The target was a DUF2442 domain-containing protein from Rhodobacterales. Its binding site lay along an exposed strand, flanked by a helix and acidic loops.

Target sequence: MNDQDPEIIYSKRTGSYLVDNERVEVLIYKSDTDPQWILEVVNRNGTSIVWDDAFINDDMAWRVFQDTVENEGIRAFLDEDDPRMTVH

The binder was a nanobody, numbered here sequentially along its chain rather than by an antibody convention.

Starting sequence: QVQLQESGGGLVQAGGSLRLSCAASGSVSNADRMDWDRQAPGKQRELVATIYRDGDIKYADSVKGRFTISRDNAKNTVYLQMNSLKPEDTAVYYCNAKFRKNPHRYIYYWGQGTQVTVSS

The two are predicted to dock like this:
Amino acid sequence: MNDQDPEIIYSKRTGSYLVDNERVEVLIYKSDTDPQWILEVVNRNGTSIVWDDAFINDDMAWRVFQDTVENEGIRAFLDEDDPRMTVH
Amino acid sequence: QVQLQESGGGLVQAGGSLRLSCAASGSVSNADRMDWDRQAPGKQRELVATIYRDGDIKYADSVKGRFTISRDNAKNTVYLQMNSLKPEDTAVYYCNAKFRKNPHRYIYYWGQGTQVTVSS
């Protein structure tokens, strides 16, 4: 038995979502040995944007994603050199 | 946009050497760290080597003394020199870069991967 081999648990919120008509993949997950959840968003180029802080539950991570979309839109998830980062 | 492109993979006999390259669009010198990872079929992705912005380097125990990571900032390229290759080094090798996006978030770029096959 290998209890040292953690499994990843995904929130039901994990999935594909549209932000300003552009698809992103939202990953909300934790290891089965760690009570805290990670928020990761993968943009259309496969770039991962990851929050430094972990969350006490998956609903808090989801709320932060929703707030980020509301406040920043798709620009929150673009590559650093995306032209949309420098033009408004 | 930052793009990472690996090259230098191939088929090699056990005991041989390969040098992988990871060419970046933009400046790899701005990354907080650059990693080489690998993934063999049916296995989890494994961190192989890391080079930090300050020049610190770390290796997985399984490759210490055989693999060397290095960086050429003028060419925007990170290298992995792999010596004394073993069949268990067979994997797809990925280059990765971590950048600070803002005080609360970081951005992680992934390469496409290059196949390394070590035959006995």
């Amino acid at each position: 038995m290998n209890d040292q081999d953690p499994e990843i648990i995904y929130s039901k919120r994990t999935g594909s979502y549209l932000v300003d008509n552009e698809r992103v993949e939202v990953l909300i997950y934790k290891s089965d040995t760690d009570p805290q959840w990670i928020l990761e968003v993968v943009n259309r180029n496969g770039t991962s944007i990851v929050w430094d802080d972990a969350f006490i539950n998956d609903d808090m991570a989801w709320r932060v994603f929703q707030d980020t979309v509301e406040n920043e839109g798709i620009r929150a998830f673009l590559d650093e050199d995306d032209p949309r980062m420098t033009v408004h | 946009q930052v793009q990472l492109q690996e090259s230098g993979g191939g088929l090699v006999q056990a005991g041989g050497s390969l040098r992988l390259s990871c060419a970046a669009s933009g400046s790899v010198s701005n990354a907080d760290r650059m990693d080489w990872d690998r993934q063999a079929p049916g296995k989890q992705r494994e961190l192989v080597a890391t080079i930090y912005r300050d020049g610190d380097i770390k290796y997985a125990d399984s490759v210490k003394g055989r693999f060397t990571i290095s960086r050429d900032n003028a060419k925007n390229t990170v290298y992995l020199q792999m010596n004394s290759l073993k069949p268990e080094d067979t994997a797809v090798y990925y280059c990765n870069a971590k950048f600070r996006k803002n005080p609360h978030r970081y951005i992680y770029y992934w390469g496409q991967g290059t196949q390394v096959t070590v035959s006995s």

All structures were predictions, and every verdict on binding came from scoring their interfaces rather than from experiment.

Initially, binder H104, Y106 and Y108, in the CDR3 loop, formed backbone hydrogen bonds with target D52, V50 and S48, respectively. Binder R100 and R105 made salt bridges to target D52 and E72. Each mutant was built on and compared with the baseline, the best design up to that point. All replacements were in the binder.

## Lysine at 103

Replacing P with K at position 103 left predicted binding essentially unchanged. Both residues only grazed target D52, so the added positive charge found no firm partner.

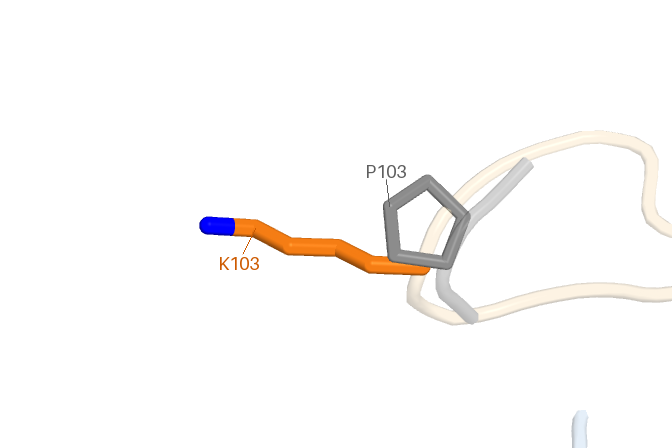
P to K at position 103, with no target residue near enough to draw; close-ups show old side chains in gray, new ones in orange and target residues in blue. Each close-up shows one of several predicted models, with close polar atoms joined by dashes; the description keeps to bonds found in a majority of the models.

## Serine at 56, arginine at 106

With D to S at position 56 and Y to R at position 106, predicted affinity rose. Position 56, in CDR2, made no lasting target contact. R106 kept the backbone bond to target V50 and traded the tyrosine's packing there for a salt bridge to D52 and a hydrogen bond to the W51 backbone. Binder Q44 also engaged target I8, while binder K101 left target A76. Charge pairing plausibly helped, though neither replacement was tested alone. Both entered the baseline.

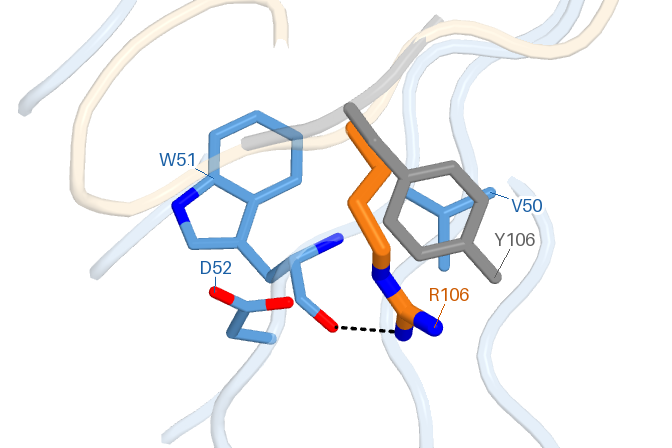
Y to R at position 106, with target V50, W51 and D52.

## Lysine at 108

The modelled interaction became much weaker with Y to K at position 108. The tyrosine had packed against target S48 and V50, and the mutant had no reliable docked arrangement. Losing the ring's broad surface may have mattered in this background.

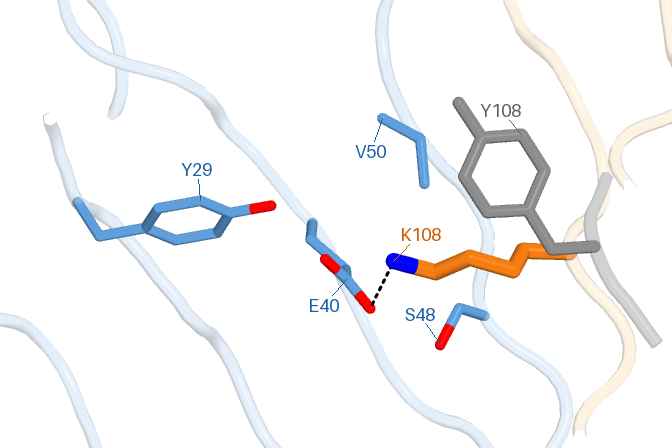
Y to K at position 108, with target Y29, E40, S48 and V50.

## Positions 104, 107 and 108

Combining H to T at position 104, I to V at position 107 and Y to K at position 108 lowered predicted affinity sharply. No dependable complex emerged. Valine offered less surface for target T47 and I49, where isoleucine had packed, but K108 alone had already caused a large loss.

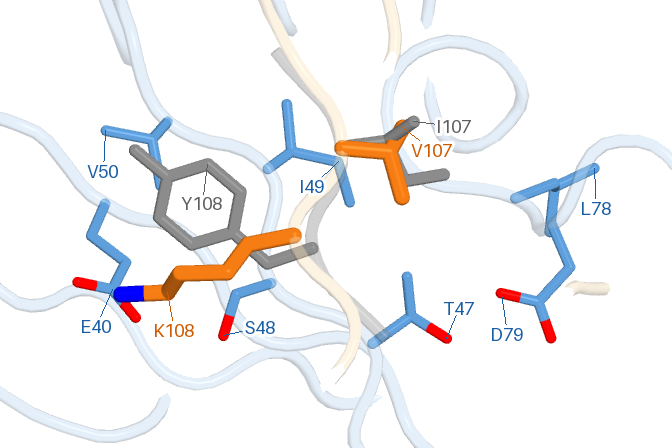
Y to K at position 108 and I to V at position 107, with target E40, T47–V50, L78 and D79.

## Positions 99, 104 and 108

Predicted binding was weaker with F to Y at position 99, H to T at position 104 and Y to K at position 108. Neither residue at 99 held a target contact, and T104 preserved the backbone bond to target D52. K108 retained the tyrosine's contacts and added a salt bridge to target E40. The contacts did not explain the decline.

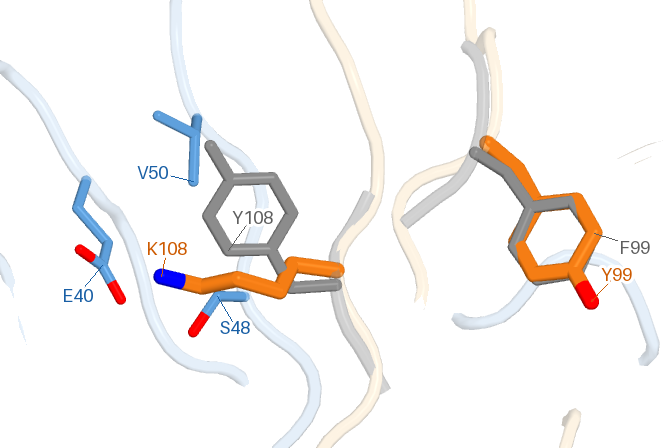
Y to K at position 108 and F to Y at position 99, with target E40, S48 and V50.

## Asparagine at 103

P to N at position 103 made no appreciable difference to predicted affinity. Asparagine merely brushed target D52, as proline and lysine had, suggesting a tolerant, peripheral position.

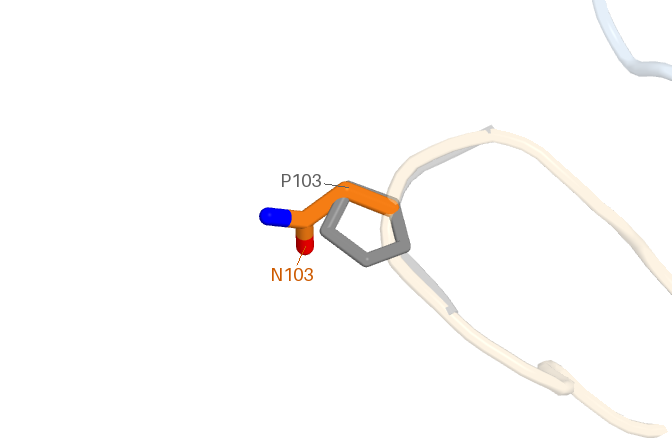
P to N at position 103, with no target residue in range.

## Positions 105, 108 and 109

R to F at position 105, Y to L at position 108 and Y to S at position 109 greatly weakened the modelled interaction. The binder's placement became uncertain. R105 had lain against target I49 and W51 while pairing with E72, and phenylalanine could not supply that charge. Y109 had covered target T47 and D79, a large surface for serine to match.

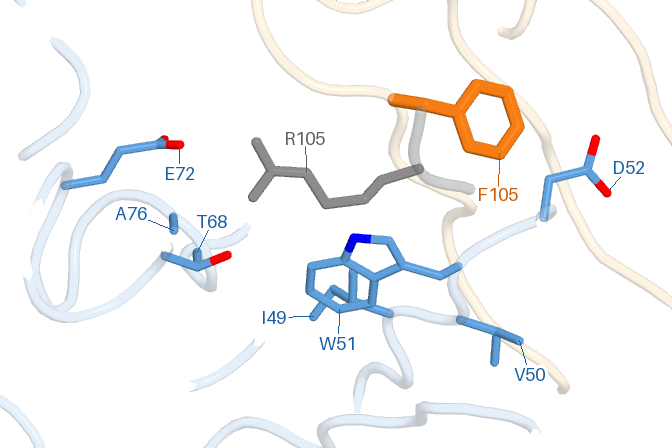
R to F at position 105, with target I49–D52, T68, E72 and A76.

## Proline at 105, valine at 107

Predicted affinity fell steeply after R to P at position 105 and I to V at position 107. No convincing binding geometry remained. Proline could not form the salt bridge to target E72 and might have distorted the paired backbone, while valine shortened a side chain that had rested on target I49.

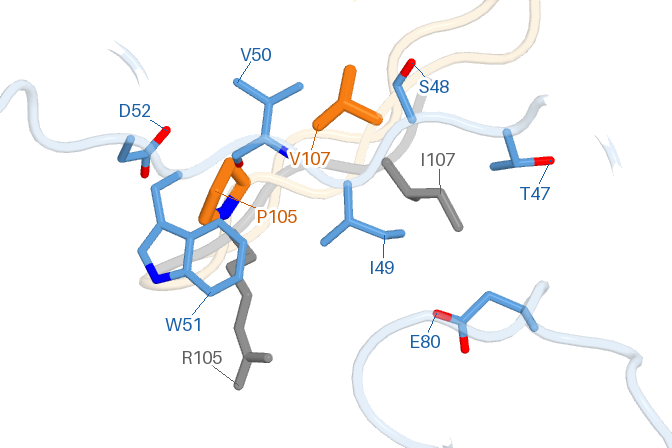
I to V at position 107 and R to P at position 105, overlaid on the earlier pose, with target T47–D52 and E80.

## Leucine at 107

I to L at position 107 weakened predicted binding. Leucine still packed against target T47 and I49, but the hydrogen bond from binder Q44 to target I8 disappeared. Isoleucine branches next to the backbone and favors extended strands, so its isomer may have seated the loop less well.

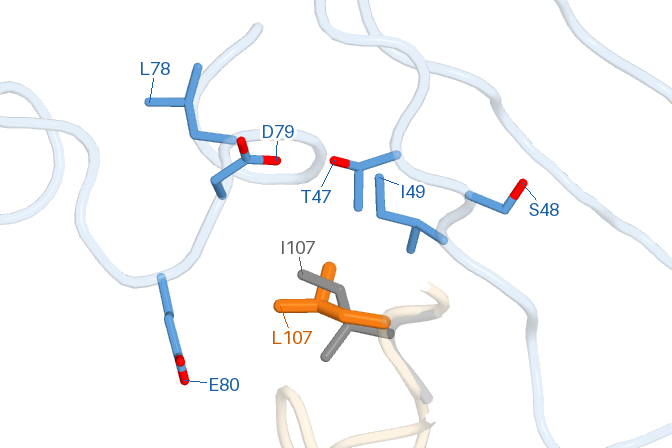
I to L at position 107, with target T47–I49 and L78–E80.

## Arginines at 108 and 109

With Y to R at both positions 108 and 109, the modelled interaction grew far weaker. The tyrosines had covered target T47, S48, V50 and D79, whereas the mutant could not be placed reliably. Positive charge near an acidic loop was apparently insufficient compensation.

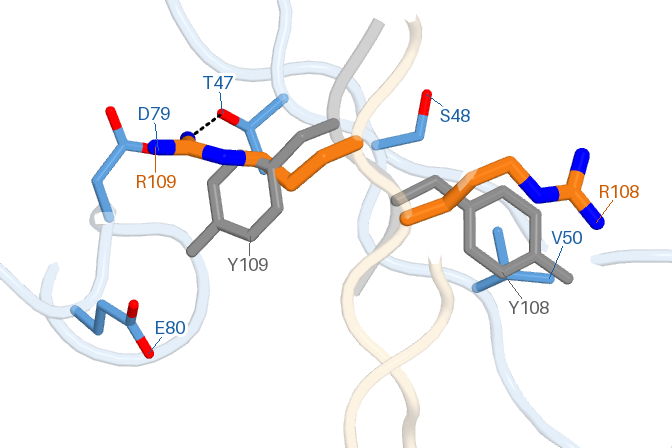
Y to R at positions 108 and 109, with target T47, S48, V50, D79 and E80.

## Positions 98, 104 and 108

K to T at position 98, H to T at position 104 and Y to K at position 108 made predicted binding much stronger. Position 98 had no persistent target contact. T104 and K108 kept their backbone bonds, although K108 lacked the tyrosine's packing on target V50. Binder D61 and S62 gained hydrogen bonds to target D5, while binder Q1 and K101 lost theirs to target D81 and L78.

T104 and K108 had fared worse in other combinations, so context mattered. Removing K98 perhaps eased repulsion within a lysine- and arginine-rich loop, but T98 was never tested alone. All three replacements joined the baseline.

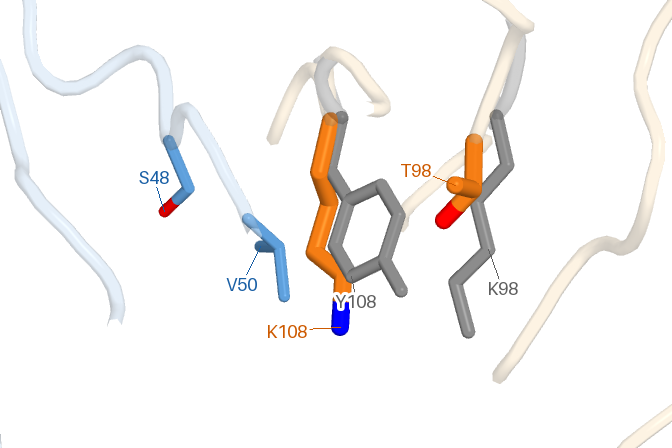
Y to K at position 108 and K to T at position 98, with target S48 and V50.

## Positions 101, 104 and 107

A large drop in predicted affinity followed K to W at position 101, T to F at position 104 and I to F at position 107. The complex was no longer well defined. Binder K101 and I107 had both touched target I49, and bulky rings may have crowded that shared surface.

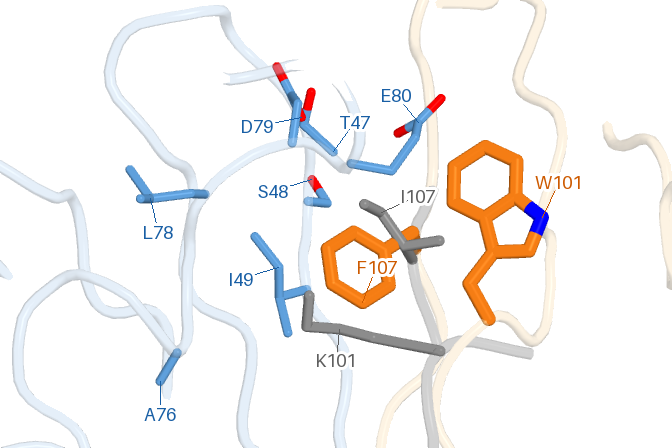
I to F at position 107 and K to W at position 101, with target T47–I49, A76 and L78–E80.

## Positions 104, 105 and 109

Predicted binding was far weaker with T to S at position 104, R to G at position 105 and Y to I at position 109. No trustworthy arrangement was found. Glycine removed the side chain that had engaged target I49, W51 and E72, a likely cost, though the loss of Y109 beside target T47 could also have contributed.

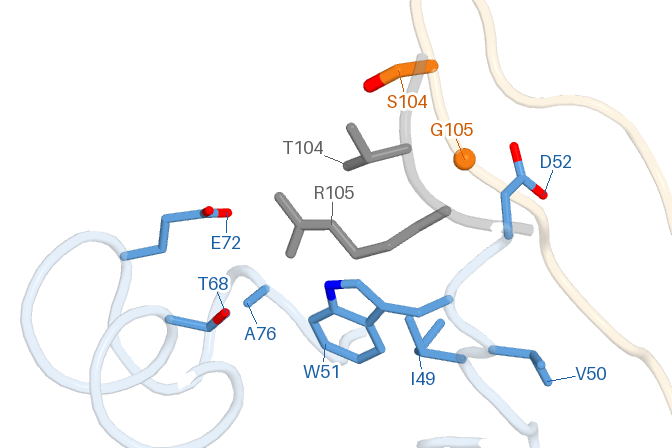
R to G at position 105 and T to S at position 104, overlaid on the earlier pose, with target I49–D52, T68, E72 and A76.

## Serine at 33

R to S at position 33 strengthened the modelled interaction. Neither side chain at this CDR1 position maintained a target contact, so the effect was presumably indirect. S33 was carried into the baseline.

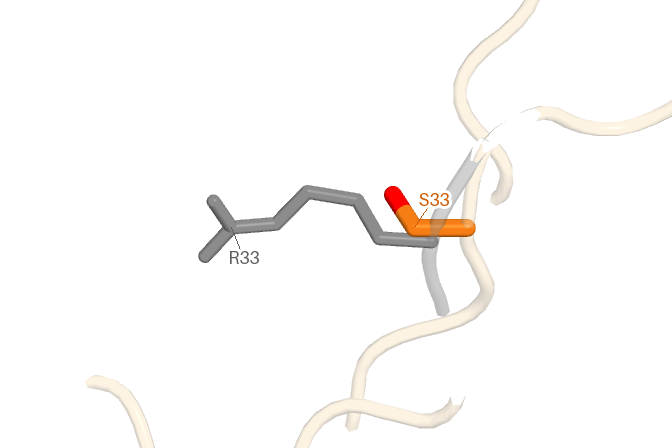
R to S at position 33, with no target residue close enough to show.

## Threonine at 105, valine at 106

Predicted affinity fell with R to T at position 105 and R to V at position 106. Both new residues packed against the target strand, and the backbone bond to target V50 survived. The salt bridges to target E72 and D52 were gone, however, and extra packing apparently did not make up for them.

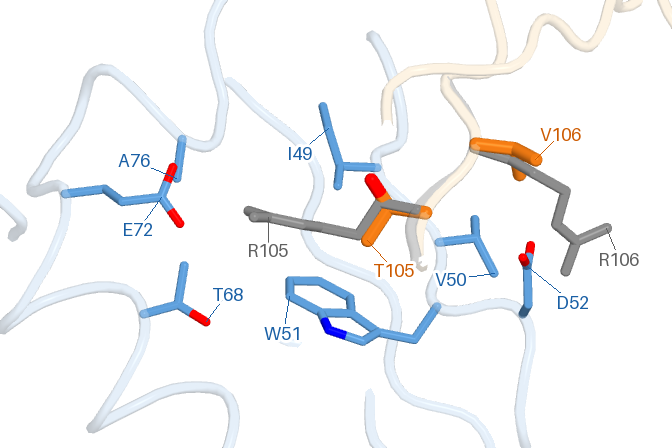
R to T at position 105 and R to V at position 106, with target I49–D52, T68, E72 and A76.

## Positions 105, 106 and 108

R to Y at position 105, R to G at position 106 and K to R at position 108 left predicted binding much weaker. The mutant had no credible docking position. It lacked both arginines that had paired with target E72 and D52, and glycine may also have loosened the strand.

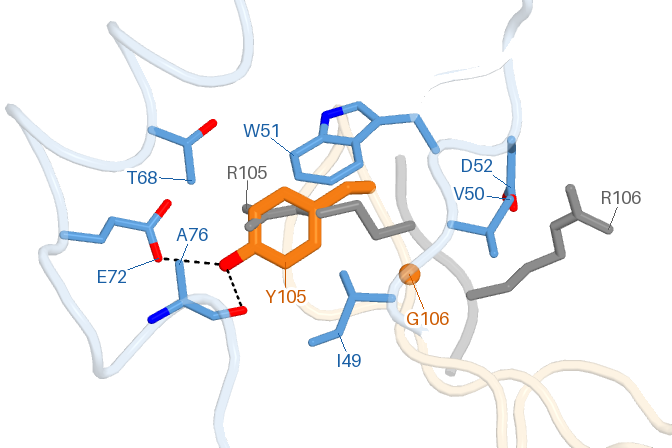
R to Y at position 105 and R to G at position 106, with target I49–D52, T68, E72 and A76.

## What the predictions favored

The best design carried S33, S56, T98, T104, R106 and K108. Its interface was modelled with confidence, and its predicted binding was far stronger than at the start.

Final sequence: QVQLQESGGGLVQAGGSLRLSCAASGSVSNADSMDWDRQAPGKQRELVATIYRDGSIKYADSVKGRFTISRDNAKNTVYLQMNSLKPEDTAVYYCNATFRKNPTRRIKYWGQGTQVTVSS

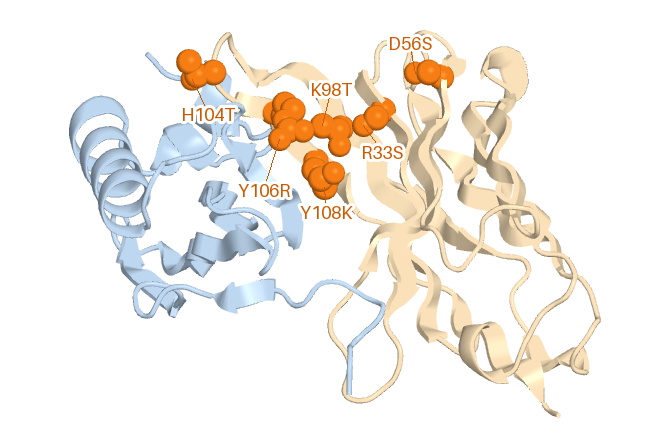
The final complex, with the target in pale blue, the binder in pale orange and side chains differing from the start as orange spheres.

The predictions favored an extended CDR3 whose backbone at 104, 106 and 108 paired with target D52, V50 and S48. Long, positive side chains suited 105 and 106, reaching target E72 and D52, with binder R100 also meeting D52. Isoleucine was preferred to leucine at 107, over target T47 and I49, and the best design retained Y109 against target T47 and D79.

Position 103 was tolerant, S33 helped indirectly, and K108 was favored only in combination with T98 and T104. The predictions argued against removing R105 or Y109, crowding target I49 with rings, and placing proline or glycine in the paired segment, although each warning rested on combined replacements.